# Designing a minibinder against cytidylate kinase

This site on cytidylate kinase poses a mixed chemical problem. Arginines and lysines cluster near acidic residues and patches of nonpolar side chains, so one small protein must accommodate both charged and oily surfaces.

Target sequence: MNRIITIGREFGSGGRTIAKMTGEKLGIKVYDNELLIKIAKESGLAQAYVAEKSENLTLSDLIGRSLSGFGTYNQVLVEDNLWKMQSEVILDLAKKETCIIVGRCADYILKDKADCLKIFVYASLEERINRIVSVYGESDVAPEKRLKDKDKRRSLFYNYFTDMKWGDPHNYDICLNSGILGFEKCVDIISSLY

Starting binder, 92 residues: SDEKIKEKLLKLADKQMKELEKVSKKHPEIYEAFKKMYEKAGKMSPEELFAFAIQLMFAIVSLASELGMDFNEKAEDLDLDIAPIWIEYQNQ

This is the structural model for those sequences.
Amino acid sequence: MNRIITIGREFGSGGRTIAKMTGEKLGIKVYDNELLIKIAKESGLAQAYVAEKSENLTLSDLIGRSLSGFGTYNQVLVEDNLWKMQSEVILDLAKKETCIIVGRCADYILKDKADCLKIFVYASLEERINRIVSVYGESDVAPEKRLKDKDKRRSLFYNYFTDMKWGDPHNYDICLNSGILGFEKCVDIISSLY
Amino acid sequence: SDEKIKEKLLKLADKQMKELEKVSKKHPEIYEAFKKMYEKAGKMSPEELFAFAIQLMFAIVSLASELGMDFNEKAEDLDLDIAPIWIEYQNQ
Repeated sequence: MNRIITIGREFGSGGRTIAKMTGEKLGIKVYDNELLIKIAKESGLAQAYVAEKSENLTLSDLIGRSLSGFGTYNQVLVEDNLWKMQSEVILDLAKKETCIIVGRCADYILKDKADCLKIFVYASLEERINRIVSVYGESDVAPEKRLKDKDKRRSLFYNYFTDMKWGDPHNYDICLNSGILGFEKCVDIISSLY
Repeated sequence: SDEKIKEKLLKLADKQMKELEKVSKKHPEIYEAFKKMYEKAGKMSPEELFAFAIQLMFAIVSLASELGMDFNEKAEDLDLDIAPIWIEYQNQ
């Protein structure tokens, strides 16, 4: 079993940035939501490819063919199936390599199943509001509402699949206030515990 | 109710189709395939609409990645847009 770092985070706390900085410092790969979704998609698409007995198709071709033949591929794509696919991806990554996994309930999925350092990153509301405007720009929705809505959706997702409270200190080995510590100090702390 | 769940999923599908259009300009065949399915969405069951939403998410994320976009927060948003509707559906 490889050593895994899991990083949960409040929106706007810089948790993903801290994860990437830590990954660079330690020379290990970082898996975020975008990458995990892509891996899950490719896993499901590979199953559809075998079932369809199709030849060397591009990802774009397989997406298009799945939609034209709506049924086989889409019948395995329900939210509970997506959760199972992503859980299997995270478990497989933990078997194959030392890495950092951002979000997606990885702290829960790997609990008692890997040598895992479980981190949660947070910051004050004011600092998180300033960061999301600076990093992601303005939108039609007020920054505070964007921030609170995303954290609420993360919390709902986490609670539904784990029966635990998202961000509860009892779920993690350490919780880091990035607004007080700064990103470099957070990276140093995580690296020292690695 | 199933009707309220479908209404939420149809509203989500409309949002997702707009996102797909933004990232699919180099692949008009993909956009057109989803558009044909979207035109039939009113006749889909809730389960079919959930599958459609997940397929749209996969397509949008894959196409955004092909364009070299940093899409991580929007990719999470696409997933988190689906999950609360699914949880409501399971609890009715």

All structures and effects on binding described here are computed, with a model scoring each interface, and none is measured. Each mutant is built from and compared with the reference, the best design so far, which is initially the starting binder.

## S65D/D70Q

What happens when binder Ser65 gains a negative charge and Asp70 loses one?

Prediction: S65D/D70Q is expected to hurt badly. In the reference, Ser65 hydrogen-bonds to target Lys38, and Asp70, in a loop, forms a salt bridge with target Arg16. The mutant cannot be placed reliably on the target, and neither change can be blamed alone.

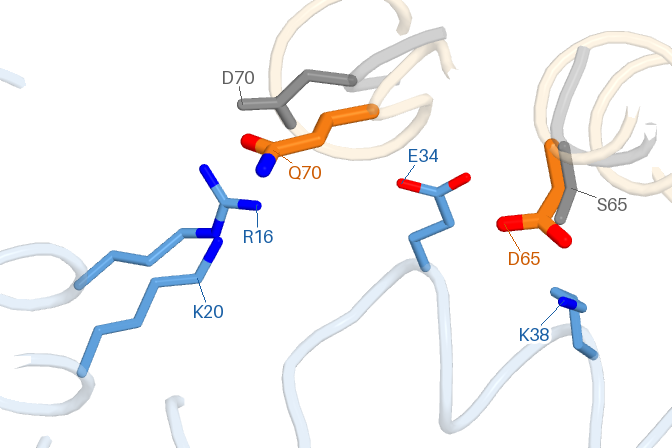
S65D/D70Q is laid onto the reference pose, with old side chains gray, new ones orange and target Arg16, Lys20, Glu34 and Lys38 blue. These views use one predicted model apiece and draw its polar contacts as dashes; the text goes by what most predictions agree on, which may be fewer bonds.

## E73T

Can threonine replace Glu73 in the binder's fourth helix?

Prediction: E73T is predicted to weaken binding greatly. Glu73 pairs with target Lys150 and Arg154 and rests against Phe11 and Tyr136. No dependable pose emerges with threonine, plausibly because a neutral side chain cannot balance those positive charges.

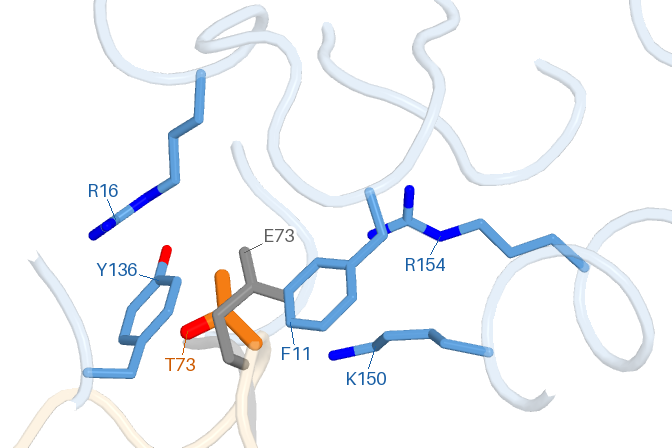
E73T is laid onto the reference pose near target Phe11, Tyr136, Lys150 and Arg154.

## M57F/N72L

How does the binder fare with phenylalanine for Met57 and leucine for Asn72?

Prediction: M57F/N72L is far inferior by the score. Met57, in the third helix, touches target Ile37 and Leu82, whereas Phe57 finds no lasting partner. Leu72 still meets target Arg16 and Asp32 but lacks asparagine's hydrogen bonds to the backbone of target Asn33 and Glu34. The binder shifts, and either loss could be responsible.

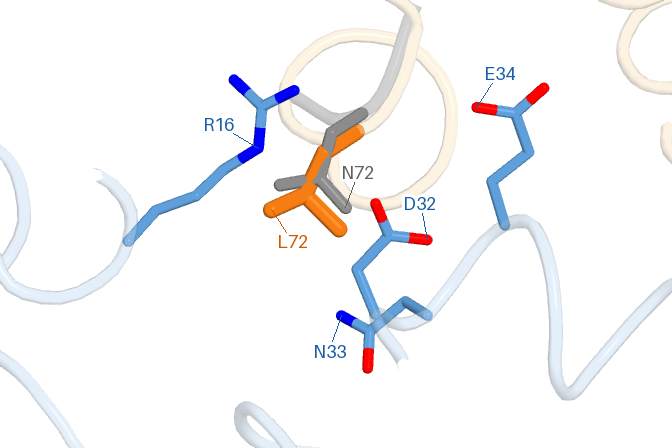
N72L is shown beside target Arg16, Asp32, Asn33 and Glu34.

## L80E/I82S

What if binder Leu80 and Ile82 become glutamate and serine?

Prediction: With L80E/I82S, predicted binding is much weaker. Leu80 lies against target Arg153 and Phe157. Glu80 keeps the Phe157 contact and gains a salt bridge to target Arg104, while position 82 has no persistent contact before or after. The new bridge may not repay the lost nonpolar packing, though serine could also destabilize the helix.

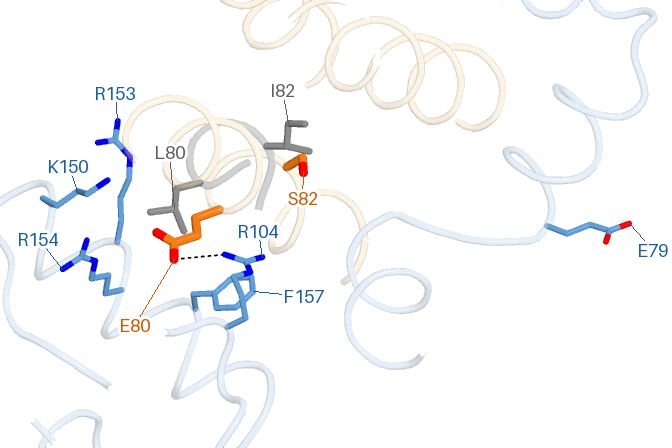
L80E/I82S is shown with target residues including Arg104, Arg153 and Phe157.

## E73S

Does a small, unbranched serine suit binder position 73?

Prediction: E73S is predicted to be very harmful. Serine cannot reproduce the glutamate's salt bridges to target Lys150 and Arg154, and the binder's placement becomes uncertain. Together with E73T, this points to lost charge more than to threonine's branching.

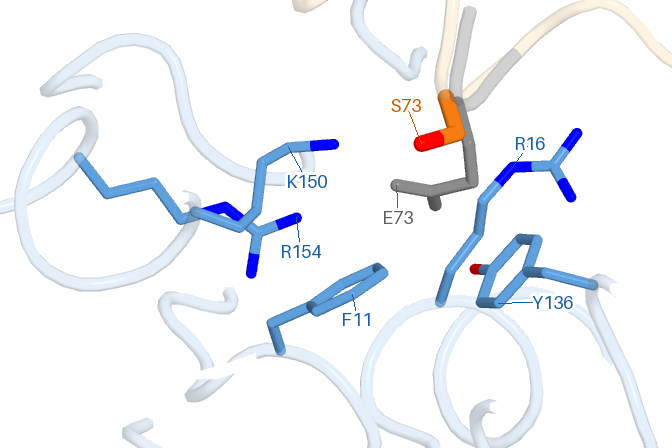
E73S appears among target Phe11, Arg16, Tyr136, Lys150 and Arg154.

## A51R/D70E

What follows from lengthening binder Ala51 to arginine and Asp70 to glutamate?

Prediction: A51R/D70E is predicted to weaken binding. Position 51 trades target Asn74 for Phe70, and Glu70 bridges to target Lys20 as well as Arg16. However, binder Ile54 leaves target Leu77, and binder Val61 and Ser65 lose interactions with target Lys38. Those losses may outweigh the gains.

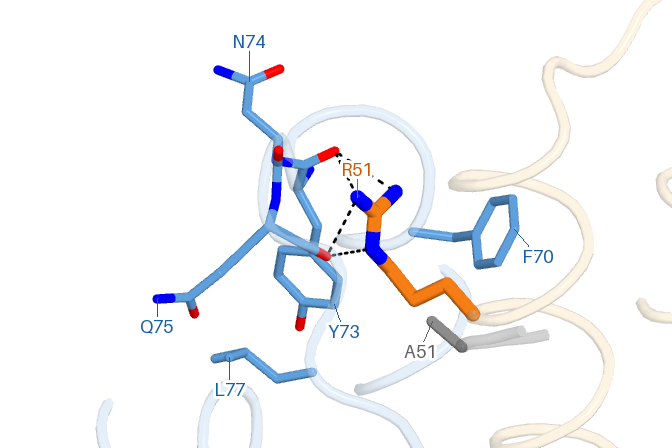
A51R is shown near target Phe70, Asn74 and Leu77.

## M57G

What does removing the side chain of binder Met57 do?

Prediction: M57G is expected to hurt severely. Its contacts with target Ile37 and Leu82 vanish, the binder moves, and neighboring Phe58 also loses target Ile37. Glycine offers little packing surface and tends to loosen helices, and both effects may contribute.

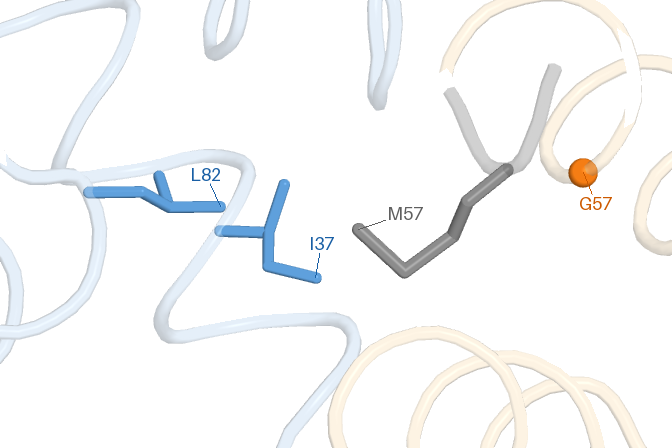
M57G is shown with target Ile37 and Leu82.

## D81A

How much does trading binder Asp81 for alanine matter?

Prediction: D81A is predicted to be harmless, scoring about the same, so the reference stays. A salt bridge to target Arg153 dwindles to a glancing touch. The binder resettles, bringing its Met57 and Val61 against target Leu36, so the bridge may be dispensable or offset by new packing.

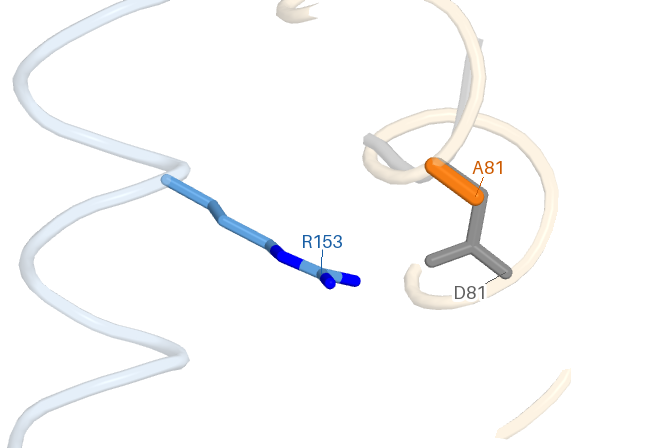
D81A is shown beside target Arg153.

## F58E/W86R

Can glutamate and arginine stand in for binder Phe58 and Trp86?

Prediction: Predicted binding is far weaker for F58E/W86R. In the reference, Phe58 nestles against target Ile37, Lys41 and Leu82, and Trp86 hydrogen-bonds to target Asp80. The new charges look complementary to that lysine and aspartate, yet no trustworthy pose results. Lost aromatic packing is one possible reason.

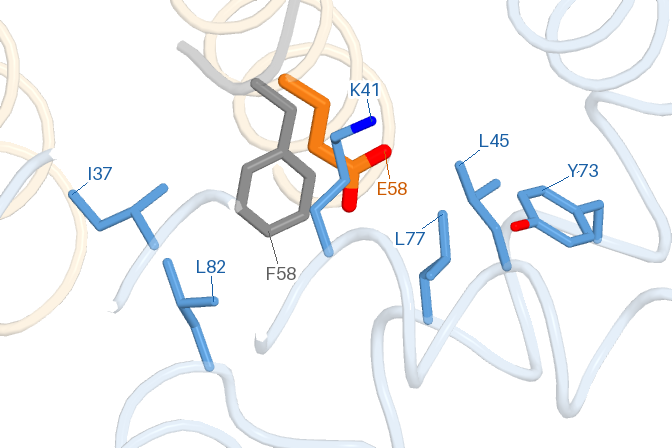
F58E appears with target residues including Ile37, Lys41 and Leu82.

## F58Y/W86R

What if binder position 58 takes tyrosine alongside that same arginine at 86?

Prediction: F58Y/W86R is also far inferior by the score. Tyrosine preserves the ring that meets target Ile37 and Leu82 in the reference, but the pose is again unresolved. Suspicion falls on the shared W86R, although it is never tested alone and the added hydroxyl could matter too.

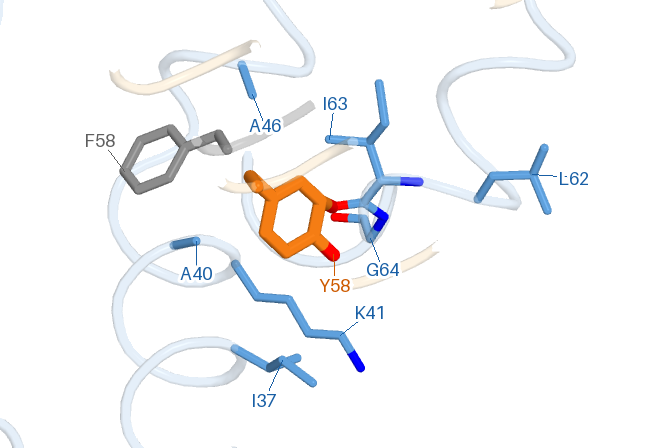
F58Y appears with target residues including Ile37, Ala40 and Lys41.

## D81L

How does leucine compare with aspartate at binder position 81?

Prediction: D81L is expected to hurt. Leucine leans on target Arg153 in place of the salt bridge, and the binder shifts, its Phe58 exchanging target Ile37 and Lys41 for Ile39 and Ala40. Since alanine is tolerated, leucine's nonpolar bulk is a likelier cause than the missing charge.

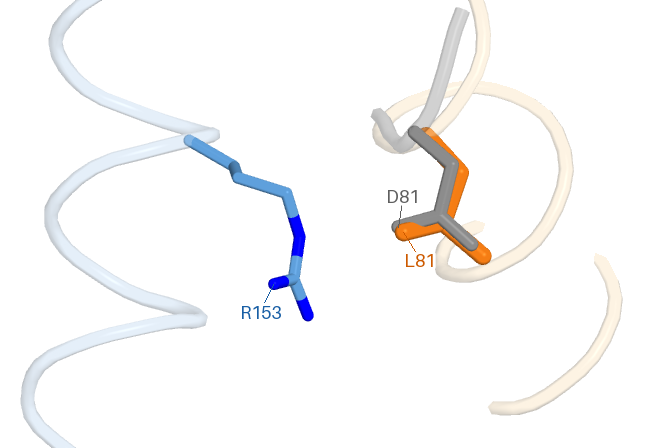
D81L is shown beside target Arg153.

## M57Q/E76D

What comes of making binder Met57 a glutamine and shortening Glu76 to aspartate?

Prediction: M57Q/E76D is predicted to weaken binding sharply. Glu76 normally reaches target Arg9, Lys150 and Arg154. Aspartate may fall short, or polar glutamine may suit target Ile37 and Leu82 poorly, but the mutant yields no reliable structure in which to check either idea.

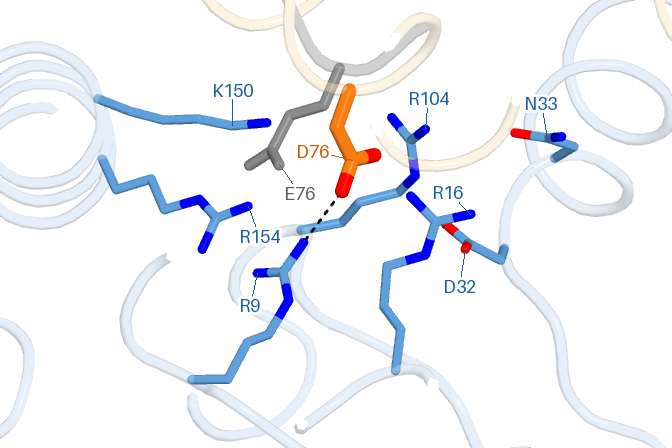
E76D appears with target residues including Arg9, Lys150 and Arg154.

## E73D

What about shortening binder Glu73 to aspartate?

Prediction: E73D is predicted to strengthen binding and becomes the reference. Asp73 keeps the salt bridge to target Lys150 and gains a hydrogen bond to Tyr136, while giving up Phe11 and Arg154. As the pose shifts, binder Gln55 and Trp86 form hydrogen bonds to target Ser66 and Tyr160, respectively. Set beside threonine and serine, this suggests that a short side chain works here provided it is acidic.

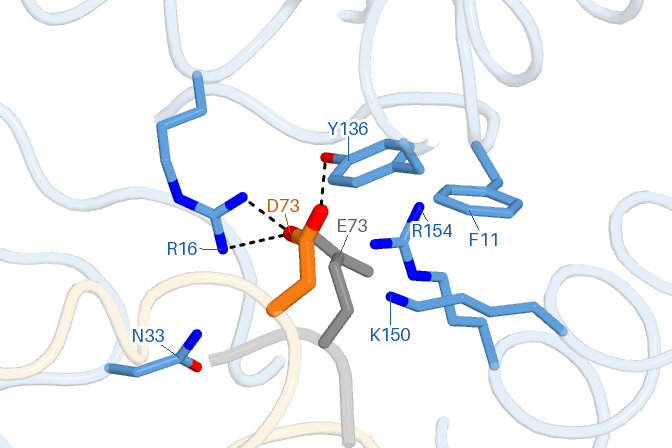
E73D is shown among target Phe11, Tyr136, Lys150 and Arg154.

## M44F/P84M

With E73D in place, what do phenylalanine for binder Met44 and methionine for Pro84 do?

Prediction: M44F/P84M is far superior by the score, and both changes join the reference. Pro84 touches target Arg153 and Leu156, and Met84 extends that contact to Phe157. In a binder loop, Met44 touches target Leu59, but Phe44 has no consistent partner. Added packing and the removal of a proline from a helix could explain the gain, though neither change is tested alone.

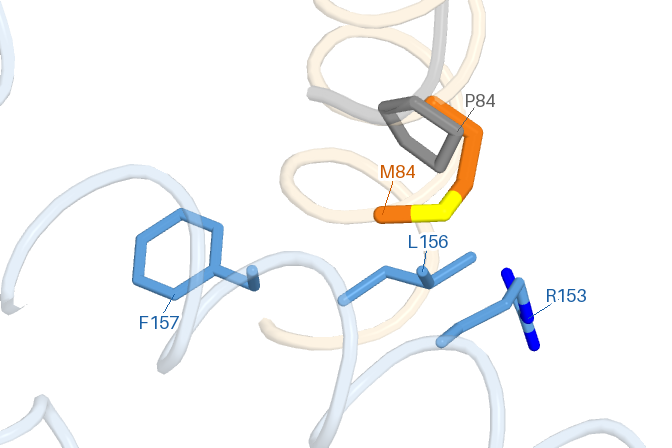
P84M is shown with target Arg153, Leu156 and Phe157.

## M84E/W86F

How does this reference respond to glutamate for its Met84 and phenylalanine for Trp86?

Prediction: M84E/W86F is predicted to be harmful and is not kept. Glu84 forms a salt bridge with target Arg153 but abandons Leu156 and Phe157. Trp86 hydrogen-bonds to target Asp80 and Tyr160, which phenylalanine's ring cannot do, and in the shifted pose Phe86 touches target Asn81 instead. Either loss could account for the result.

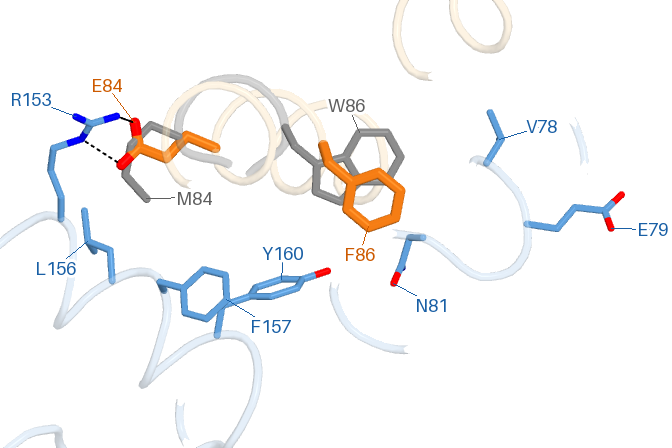
M84E/W86F appears with target residues including Asn81, Arg153, Phe157 and Tyr160.

## E73D/M44F/P84M and what the target wants

The best design carries E73D/M44F/P84M, with a confidently modelled interface and much stronger predicted binding than the start.

Final sequence: SDEKIKEKLLKLADKQMKELEKVSKKHPEIYEAFKKMYEKAGKFSPEELFAFAIQLMFAIVSLASELGMDFNDKAEDLDLDIAMIWIEYQNQ

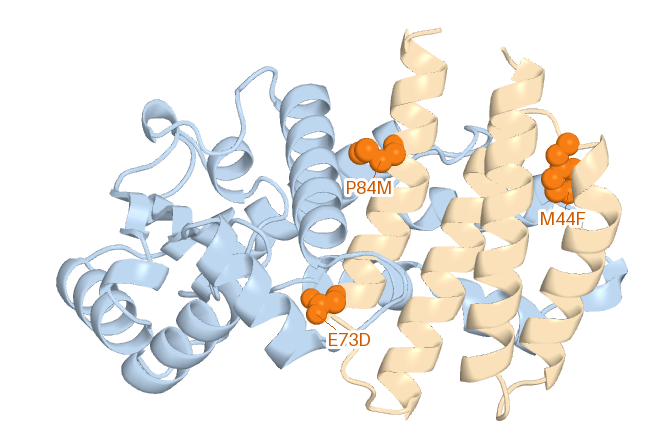
The final complex shows the target in pale blue and the binder in pale orange, with the E73D/M44F/P84M side chains as orange spheres.

The predictions favor acidic binder residues facing the target's basic cluster. Binder Asp70 pairs with target Arg16, and binder Glu76 with target Arg9, Lys150 and Arg154, while the binder's untested Asp77 and Asp79 add further bridges. The clearest preference is for aspartate at binder position 73, whose partner in the final model is target Tyr136. Binder Asp81 appears less important, since it tolerates alanine.

They also favor nonpolar packing around those charges. Binder Met57 and Phe58 cover the patch formed by target Leu36, Ile39 and Leu82. Binder Leu80 and Met84 lie against target Arg153 and Phe157, and binder Trp86 supplies both a broad ring and hydrogen bonding near target Asp80 and Tyr160. Much of this evidence comes from paired changes, so individual contributions remain uncertain.

The predictions disfavor small neutral residues at binder position 73, glycine at 57 and leucine at 81. They also caution against trading nonpolar contacts for charge: every mutant that puts a charge at binder position 58, 80, 84 or 86 scores lower, even when a new salt bridge forms.